The target is the bacterial tRNA (N6-threonylcarbamoyladenosine(37)-N6)-methyltransferase TrmO.

Target sequence: MSDYKIRPIGWVRSPLKERHEAPHQGRRAGVEAELIIEEVVLQGLEGIQTGDKLFVLCWLHMADRKTLRVHPKGNPAIPKRGVFATRSPDRPNPIGLCLVDVLAVEGPVLKVRGLDAVDGTPIVDLKPYICSLDT

Starting minibinder: GNPGELSDEQLDARFKEILTPRPGESPREWQRRQLEGMQKVQRRLRQKYKGMDPEDPEYIRAYRRDLDHIIKRFLEQARKQERERRRQQQ

The two are predicted to dock like this:
Amino acid sequence: MSDYKIRPIGWVRSPLKERHEAPHQGRRAGVEAELIIEEVVLQGLEGIQTGDKLFVLCWLHMADRKTLRVHPKGNPAIPKRGVFATRSPDRPNPIGLCLVDVLAVEGPVLKVRGLDAVDGTPIVDLKPYICSLDT
Amino acid sequence: GNPGELSDEQLDARFKEILTPRPGESPREWQRRQLEGMQKVQRRLRQKYKGMDPEDPEYIRAYRRDLDHIIKRFLEQARKQERERRRQQQ
């Protein structure tokens, strides 16, 4: 089996300190956080602007990576589904996907709203939300 | 302080320069210069720790602590200039 490595491009700075504090409501709750981007990839931020929408891909390093079936929304009354039919953080490669609003672009720092990742969460990628492609 | 380490006063002066748009500079060019300026500061920070294993958890923690301080100075300068611009517009 080949082994592909992902290098984090930065990390999250957030008032959210633990996974369960605001796991599914961060965007609507207005949680503001900062994305701190690593030096070697800083030029990749060129062109991101205040007002943009951005997908943040995080590594959810505390996830159970052996999980293949989950109860939707963590509700045991609902039959389990395959993990790929859900957005559960417990999955073989625990990449979190979150759509955020860019509130400010300040050098190596993106101030964002709507990120539900906890403080210290590694960032593995950023992708722009493009309405014609993503709706 | 340490060789290659910038004092808070030196950081603030560099960040004030980086955060001041130049005549004829587009917003995209200004953003690029800000990113380049921060890269140079962070490279100097890495030189402070060049004898350490880059995968050593103690290095990573120390580097990130120092980087958080540098970023704090940058953000304080950026927010100060934004407040000054808003006050002048009123």

All structures and binding effects described here come from computation rather than measurement.

The starting design is our template, the best design so far, against which a candidate is judged. The first candidate changes binder glutamine 31, in helix 2, to histidine. The glutamine hydrogen-bonds to the target backbone at Leu45, Gly47 and Ile48 and rests against Glu46. The predicted effect on binding is about neutral. His31 bonds instead to the backbone of target Gly107, as does binder Gln34, and touches target Leu45 and Val105, while binder Arg28 loses its contacts. Gains and losses seem to cancel, and the template stays.

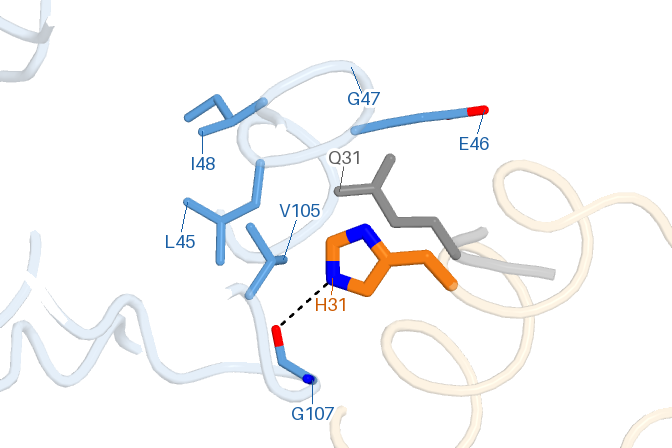
Glutamine 31 to histidine near target Leu45, Gly47 and Gly107, with the old side chain gray, the new one orange and target residues blue. Each close-up shows one of several predicted models, with close polar atoms joined by dashes; a bond that most other predictions lack is treated as absent in the text.

Next, arginine 32 goes to asparagine and glutamine 39 to aspartate, both in helix 2. Arg32 forms a salt bridge with target Glu46, while Gln39 hydrogen-bonds to target Gln43 and the backbone of target Glu39. Together, the substitutions compromise predicted affinity. No reliable pose emerges, so the loss of the salt bridge is only a plausible cause.

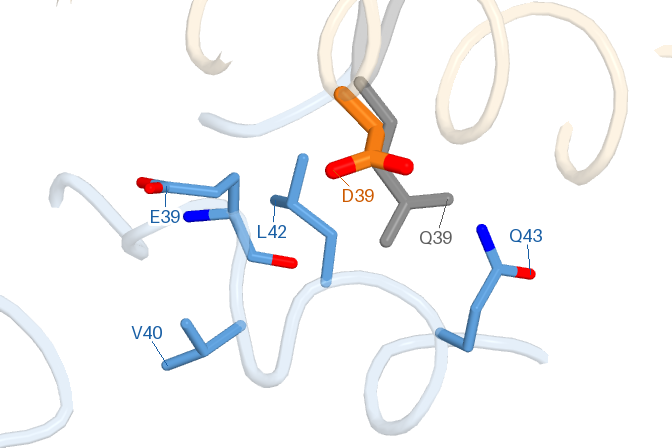
Glutamine 39 to aspartate, beside target Glu39, Leu42 and Gln43.

In helix 3, leucine 75, which lies against target Glu106, becomes aspartate. Carrying this substitution, the binder is expected to attach about as firmly as before. Asp75 puts a negative charge near Glu106, and binder Leu35 loses touch with target Gly107. The contacts do not explain why this is tolerated, and the template keeps its leucine.

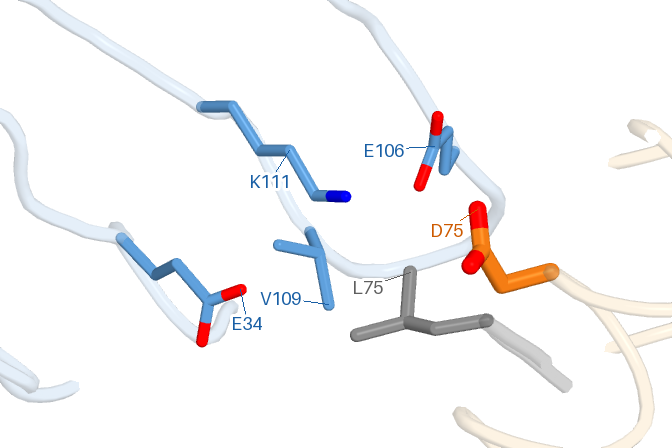
Leucine 75 to aspartate, near target Glu34, Glu106 and Lys111.

Methionine 38 to leucine alters a helix 2 residue that sits against target Leu42 and Pro108. As far as modelled binding goes, it is detrimental. The complex cannot be placed with confidence, but a shorter, branched side chain may fit this hydrophobic spot less well than flexible methionine.

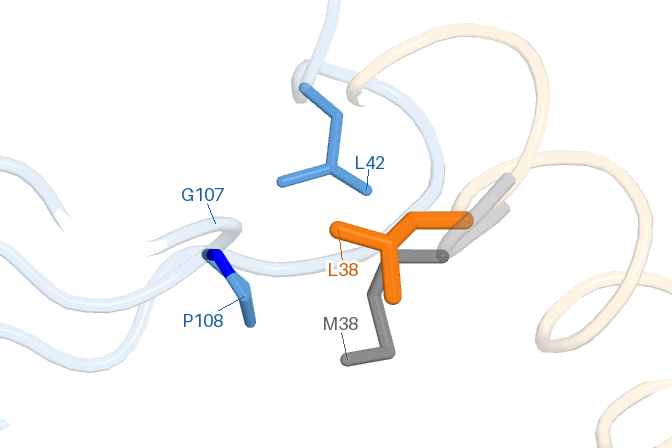
Methionine 38 to leucine, with target Leu42, Gly107 and Pro108.

Another candidate combines glutamine 31 to asparagine with isoleucine 71 to threonine. Gln31 makes the backbone hydrogen bonds we saw earlier, and Ile71, in helix 3, covers target Ile36, Pro108 and Val109. The computed effect is a large reduction in binding, with no dependable pose. A shorter reach at 31 and added polarity at 71 could both contribute.

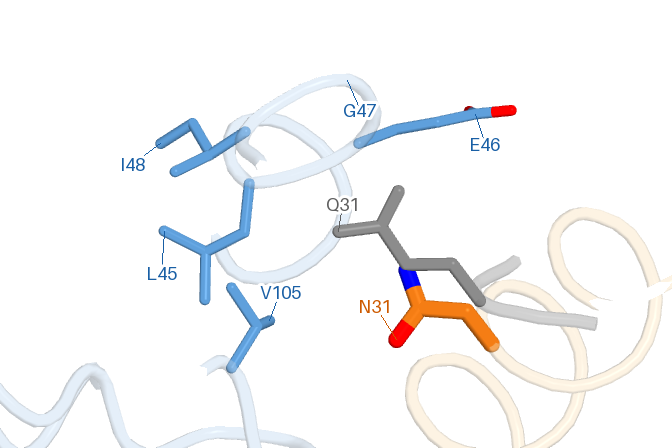
Glutamine 31 to asparagine, alongside target Leu45 through Ile48.

Back in helix 2, leucine 35 becomes isoleucine and glutamate 36 becomes glutamine. Leu35 nestles among target Gln43, Leu45, Glu46 and Gly107, whereas Glu36 only grazes Gln43. The pair gives a lower predicted affinity. There is no trustworthy structure to inspect, though I would suspect the altered branching at the more engaged position, 35.

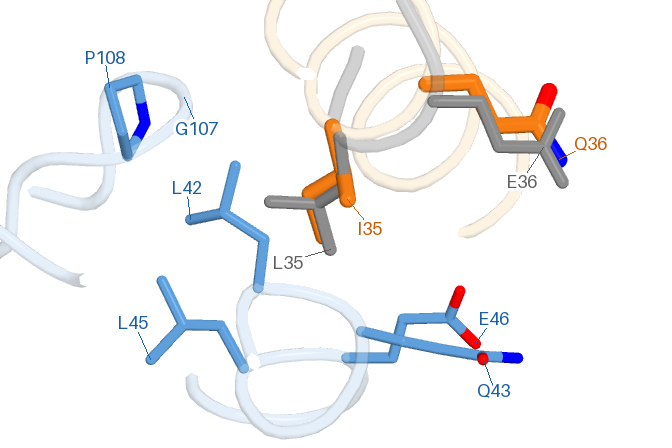
Leucine 35 to isoleucine and glutamate 36 to glutamine, near target Gln43, Leu45 and Glu46.

Glutamate 36 to glutamine appears again, now with arginine 46 to aspartate. Glu36 is marginal to the interface, but Arg46, further along helix 2, is salt-bridged to target Glu39. With both substitutions, the binder is predicted to hold less firmly. The pose is uncertain; an acid facing an acid is a reasonable explanation, although Gln36, shared with the previous candidate, cannot be cleared.

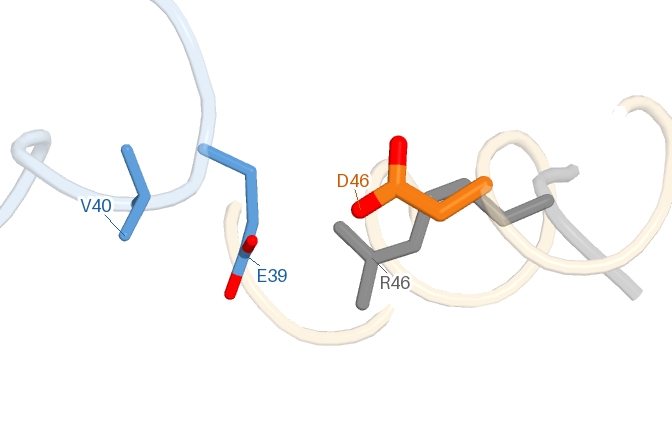
Arginine 46 to aspartate, next to target Glu39 and Val40.

Arginine 43 to serine comes with arginine 64 to isoleucine. Arg43, in helix 2, pairs with the charge of target Glu39, and Arg64, in helix 3, lies against target Trp11. For predicted binding, the combination is severely detrimental. No convincing pose results, perhaps because contacts on both helices are disturbed at once.

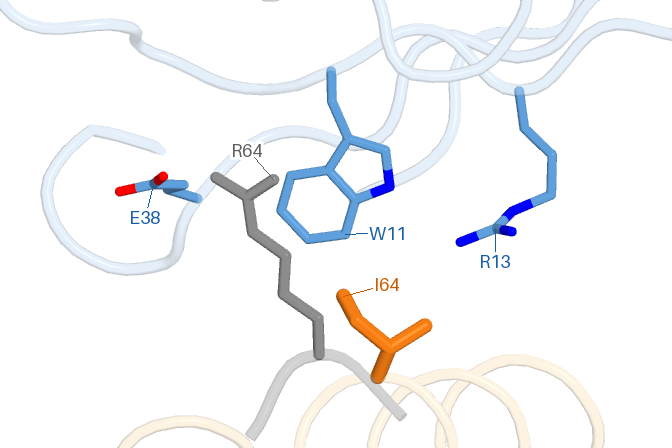
Arginine 64 to isoleucine, with target Trp11, Arg13 and Glu38.

Still on the starting template, glutamine 39 goes to glutamate and glutamine 42 to methionine. Both helix 2 glutamines touch target Glu39 and hydrogen-bond to its backbone, and Gln39 also bonds to target Gln43. The effect on computed binding is an improvement, and this becomes the template. Binder Glu39 keeps the Gln43 bond, Met42 spreads over target Glu38, Glu39 and Pro108, and binder Tyr63 gains a hydrogen bond to target Glu39. These gains may outweigh the loss of both backbone bonds, the Arg43 salt bridge and the bond from Gln31 to target Leu45, but neither substitution can be credited alone.

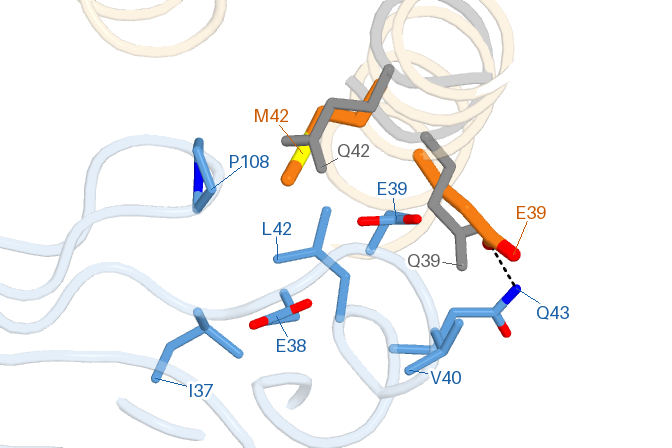
Glutamine 42 to methionine and glutamine 39 to glutamate, among target Glu38, Glu39, Gln43 and Pro108.

Now glutamate 36, at the fringe of target Gln43, becomes aspartate, and arginine 64, against target Trp11, becomes alanine. Introduced together, they weaken the modelled affinity. Asp36 remains peripheral, while Ala64 makes no lasting contact, so lost packing on the tryptophan is the likelier cause.

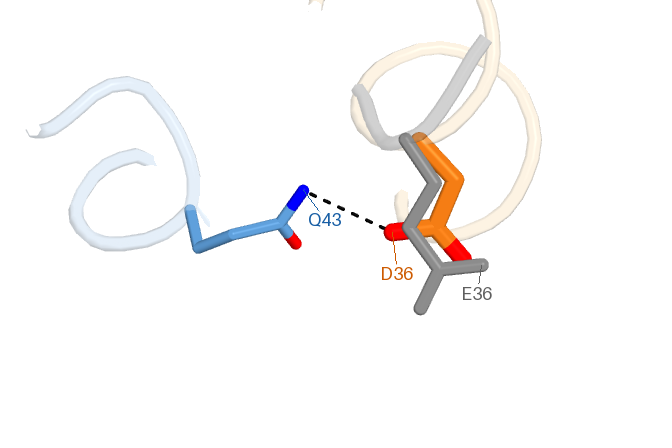
Glutamate 36 to aspartate, beside target Gln43.

Leucine 35, which in this template contacts target Leu42, Leu45 and Glu46, is changed to valine. The binder is expected to attach far less firmly. Val35 touches target Leu42 and Gln43 but no longer Leu45 or Glu46, and a contact gained between binder Ile71 and target Ile36 does not compensate. Taken with the isoleucine candidate, this suggests that the site prefers leucine's shape to side chains that branch near the backbone, which also suit helices less well.

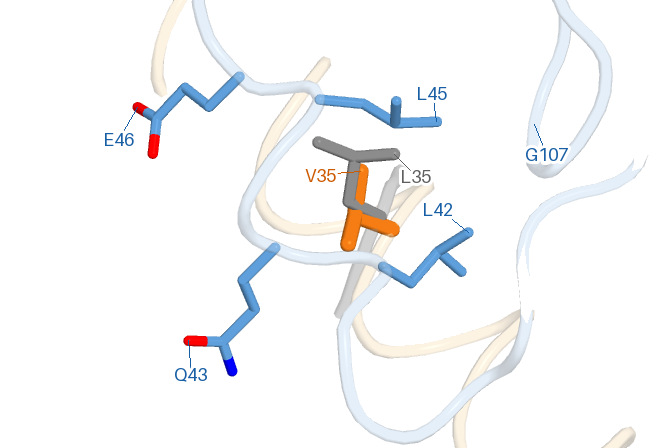
Leucine 35 to valine, with target Leu42, Gln43, Leu45 and Glu46.

Aspartate 68 to tyrosine replaces a helix 3 residue that forms a salt bridge with target Arg13. As far as predicted binding goes, this is beneficial, and it is carried forward. Tyr68 hydrogen-bonds to target Trp11 and lies against Trp11, Arg13 and Ile36. A broad ring with a polar tip apparently gets more from this patch than one ion pair does.

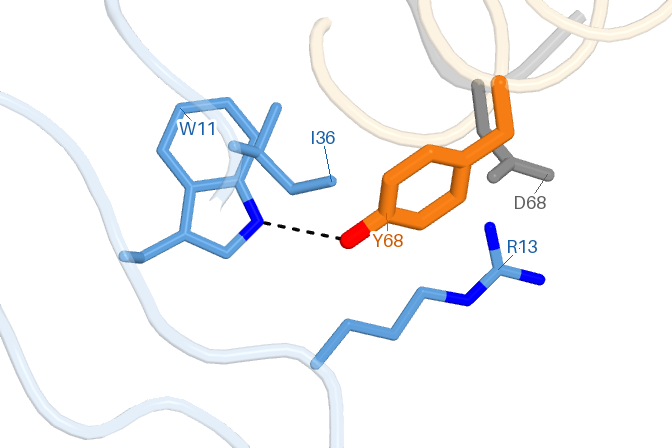
Aspartate 68 to tyrosine, near target Trp11, Arg13 and Ile36.

The following candidate takes that tyrosine 68 to alanine, together with isoleucine 60 to glutamate, at a helix 3 position without stable target contact. Judged against the template, the predicted effect is a reduction in binding. Ala68 scarcely reaches target Arg13, and Glu60 sits near the like charge of target Glu38. Either the missing ring or the repulsion could be responsible.

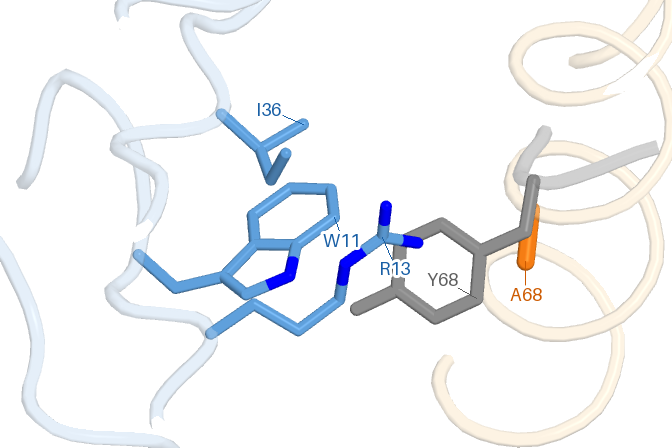
Tyrosine 68 to alanine, with target Trp11, Arg13 and Ile36.

Arginine 32, the salt-bridge partner of target Glu46, is changed to tryptophan. The resulting affinity is computed to be lower. Trp32 leans on target Gln43 and Glu46, but the bridge is gone and binder Arg28 leaves target Gly47. Here bulk seems a poor replacement for positive charge.

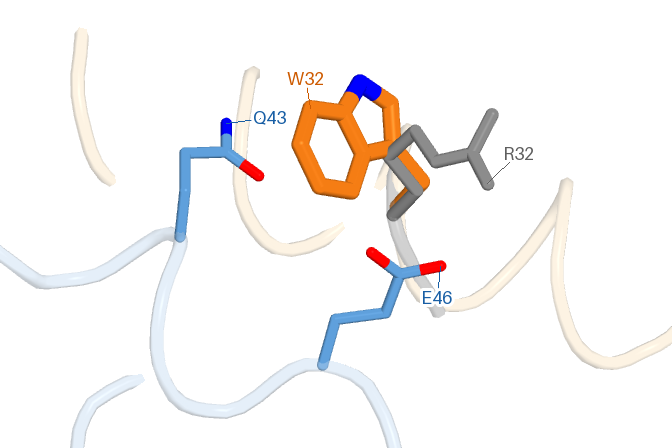
Arginine 32 to tryptophan, beside target Gln43 and Glu46.

Arginine 28 to lysine is paired with glutamate 39 to glycine. Arg28, in helix 2, rests on target Glu46 and Gly47; binder Glu39 touches target Glu39 and bonds to Gln43. Carrying both, the binder is predicted to attach less firmly. Each new residue makes only glancing contact, and binder Arg46 stops packing against target Glu39. The thinner interface probably accounts for it, and glycine may also loosen the helix.

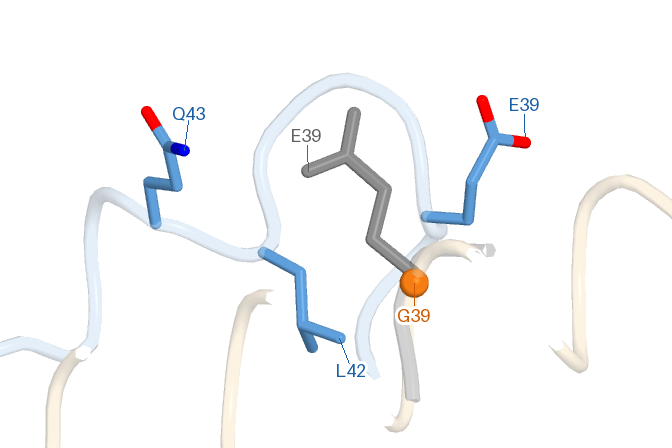
Binder glutamate 39 to glycine, near target Glu39, Leu42 and Gln43.

Tyrosine 68, spanning target Trp11, Arg13 and Ile36, next becomes glutamate. For modelled binding, this is strongly detrimental. Glu68 makes a salt bridge with Arg13, as the original aspartate did, but gives up Trp11 and Ile36. That supports the idea that the tyrosine's packing and hydrogen bond matter more here than complementary charge.

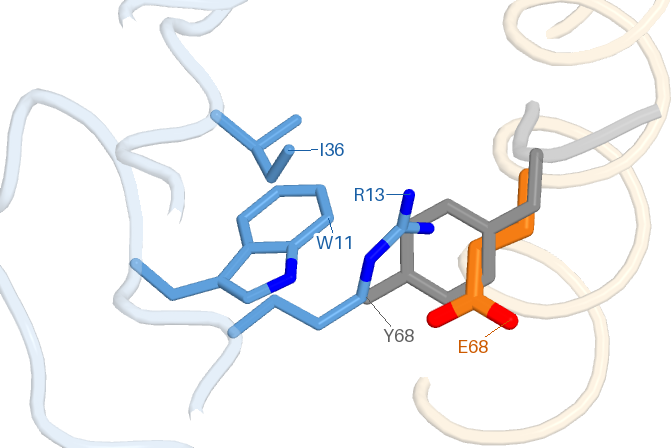
Tyrosine 68 to glutamate, alongside target Trp11, Arg13 and Ile36.

Binder glutamate 39 to aspartate shortens the side chain that meets target Glu39 and Gln43. The expected effect is a reduction in binding. Asp39 merely brushes the target and loses the Gln43 hydrogen bond. Since the charge is unchanged, reach is the likely issue, consistent with the earlier candidates bearing aspartate or glycine here.

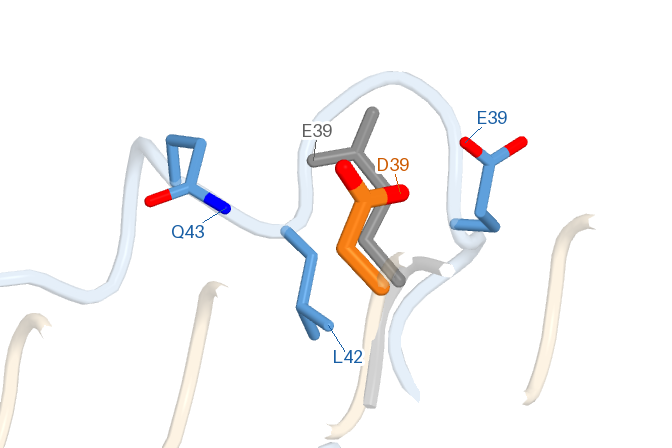
Binder glutamate 39 to aspartate, with target Glu39, Leu42 and Gln43.

Arginine 32 to glutamate is tried with arginine 43 to glutamine. Arg32 bridges to target Glu46, while Arg43 now simply lies against target Glu39. These substitutions leave predicted affinity compromised. Glu32 faces a like charge, and binder Gln43 hardly meets the target. Binder Arg28 takes over a salt bridge to Glu46 while losing target Gly47, which apparently does not make up the difference.

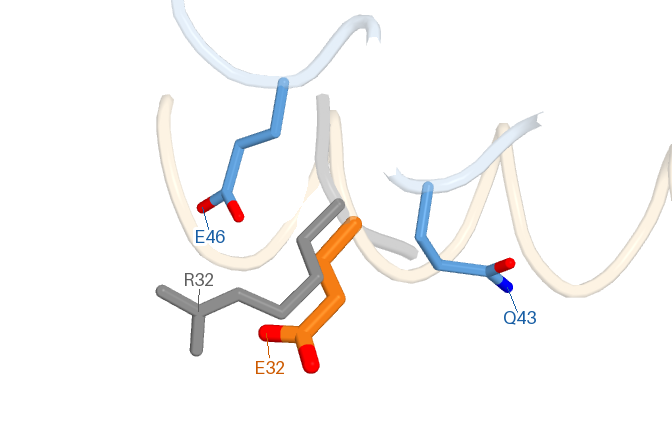
Arginine 32 to glutamate, near target Gln43 and Glu46.

In helix 3, phenylalanine 74 goes to tyrosine and leucine 75 to arginine. Both original residues touch target Glu106, and Phe74 also covers target Gly107. With this pair, the binder is predicted to attach more firmly, and both are kept. Tyr74 preserves the ring's contacts, while Arg75 forms salt bridges with target Glu34 and Glu106, although binder Tyr68 slips off target Ile36. The bridges are an attractive explanation, but the substitutions are not separated, and the tolerance of aspartate at 75 argues against charge being the whole story.

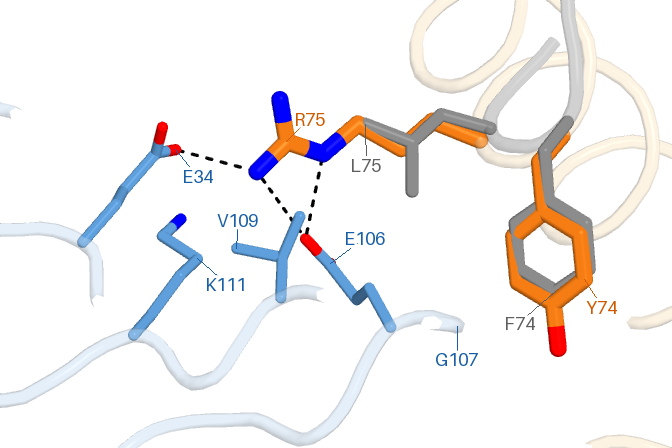
Leucine 75 to arginine and phenylalanine 74 to tyrosine, with target Glu34, Glu106 and Gly107.

This last template is the best design overall. It differs from the start by Glu39, Met42, Tyr68, Tyr74 and Arg75, and is predicted to bind far better, through a confidently modelled interface.

Final sequence: GNPGELSDEQLDARFKEILTPRPGESPREWQRRQLEGMEKVMRRLRQKYKGMDPEDPEYIRAYRRDLYHIIKRYREQARKQERERRRQQQ

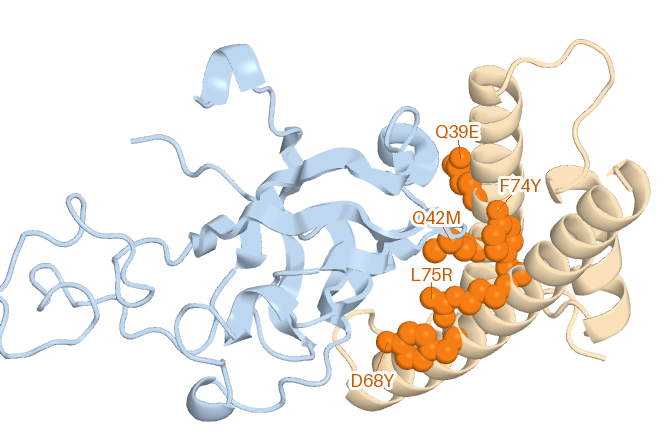
The whole final complex, with the target pale blue, the binder pale orange and side chains that differ from the start as orange spheres.

What the predictions favor against TrmO is a pair of helices with side chains long enough to reach both its acids and its hydrophobic patches. On binder helix 2, that means Arg28 and Arg32 at target Glu46, a backbone hydrogen-bonding partner such as glutamine or histidine at 31, leucine at 35, and flexible methionines at 38 and 42 around target Pro108. Position 39 does best with a polar side chain that reaches target Gln43, and Arg46 supplies positive charge for target Glu38 and Glu39.

On helix 3, the models favor Arg64, Leu67 and a tyrosine at 68 around target Trp11, hydrophobic Ile71 over target Pro108 and Val109, and Tyr74 together with Arg75 at target Glu106. They disfavor giving up the positive charge at 32, early branching at 35, leucine at 38, short side chains at 39, and trading the ring at 68 for an acid, even one that makes a salt bridge.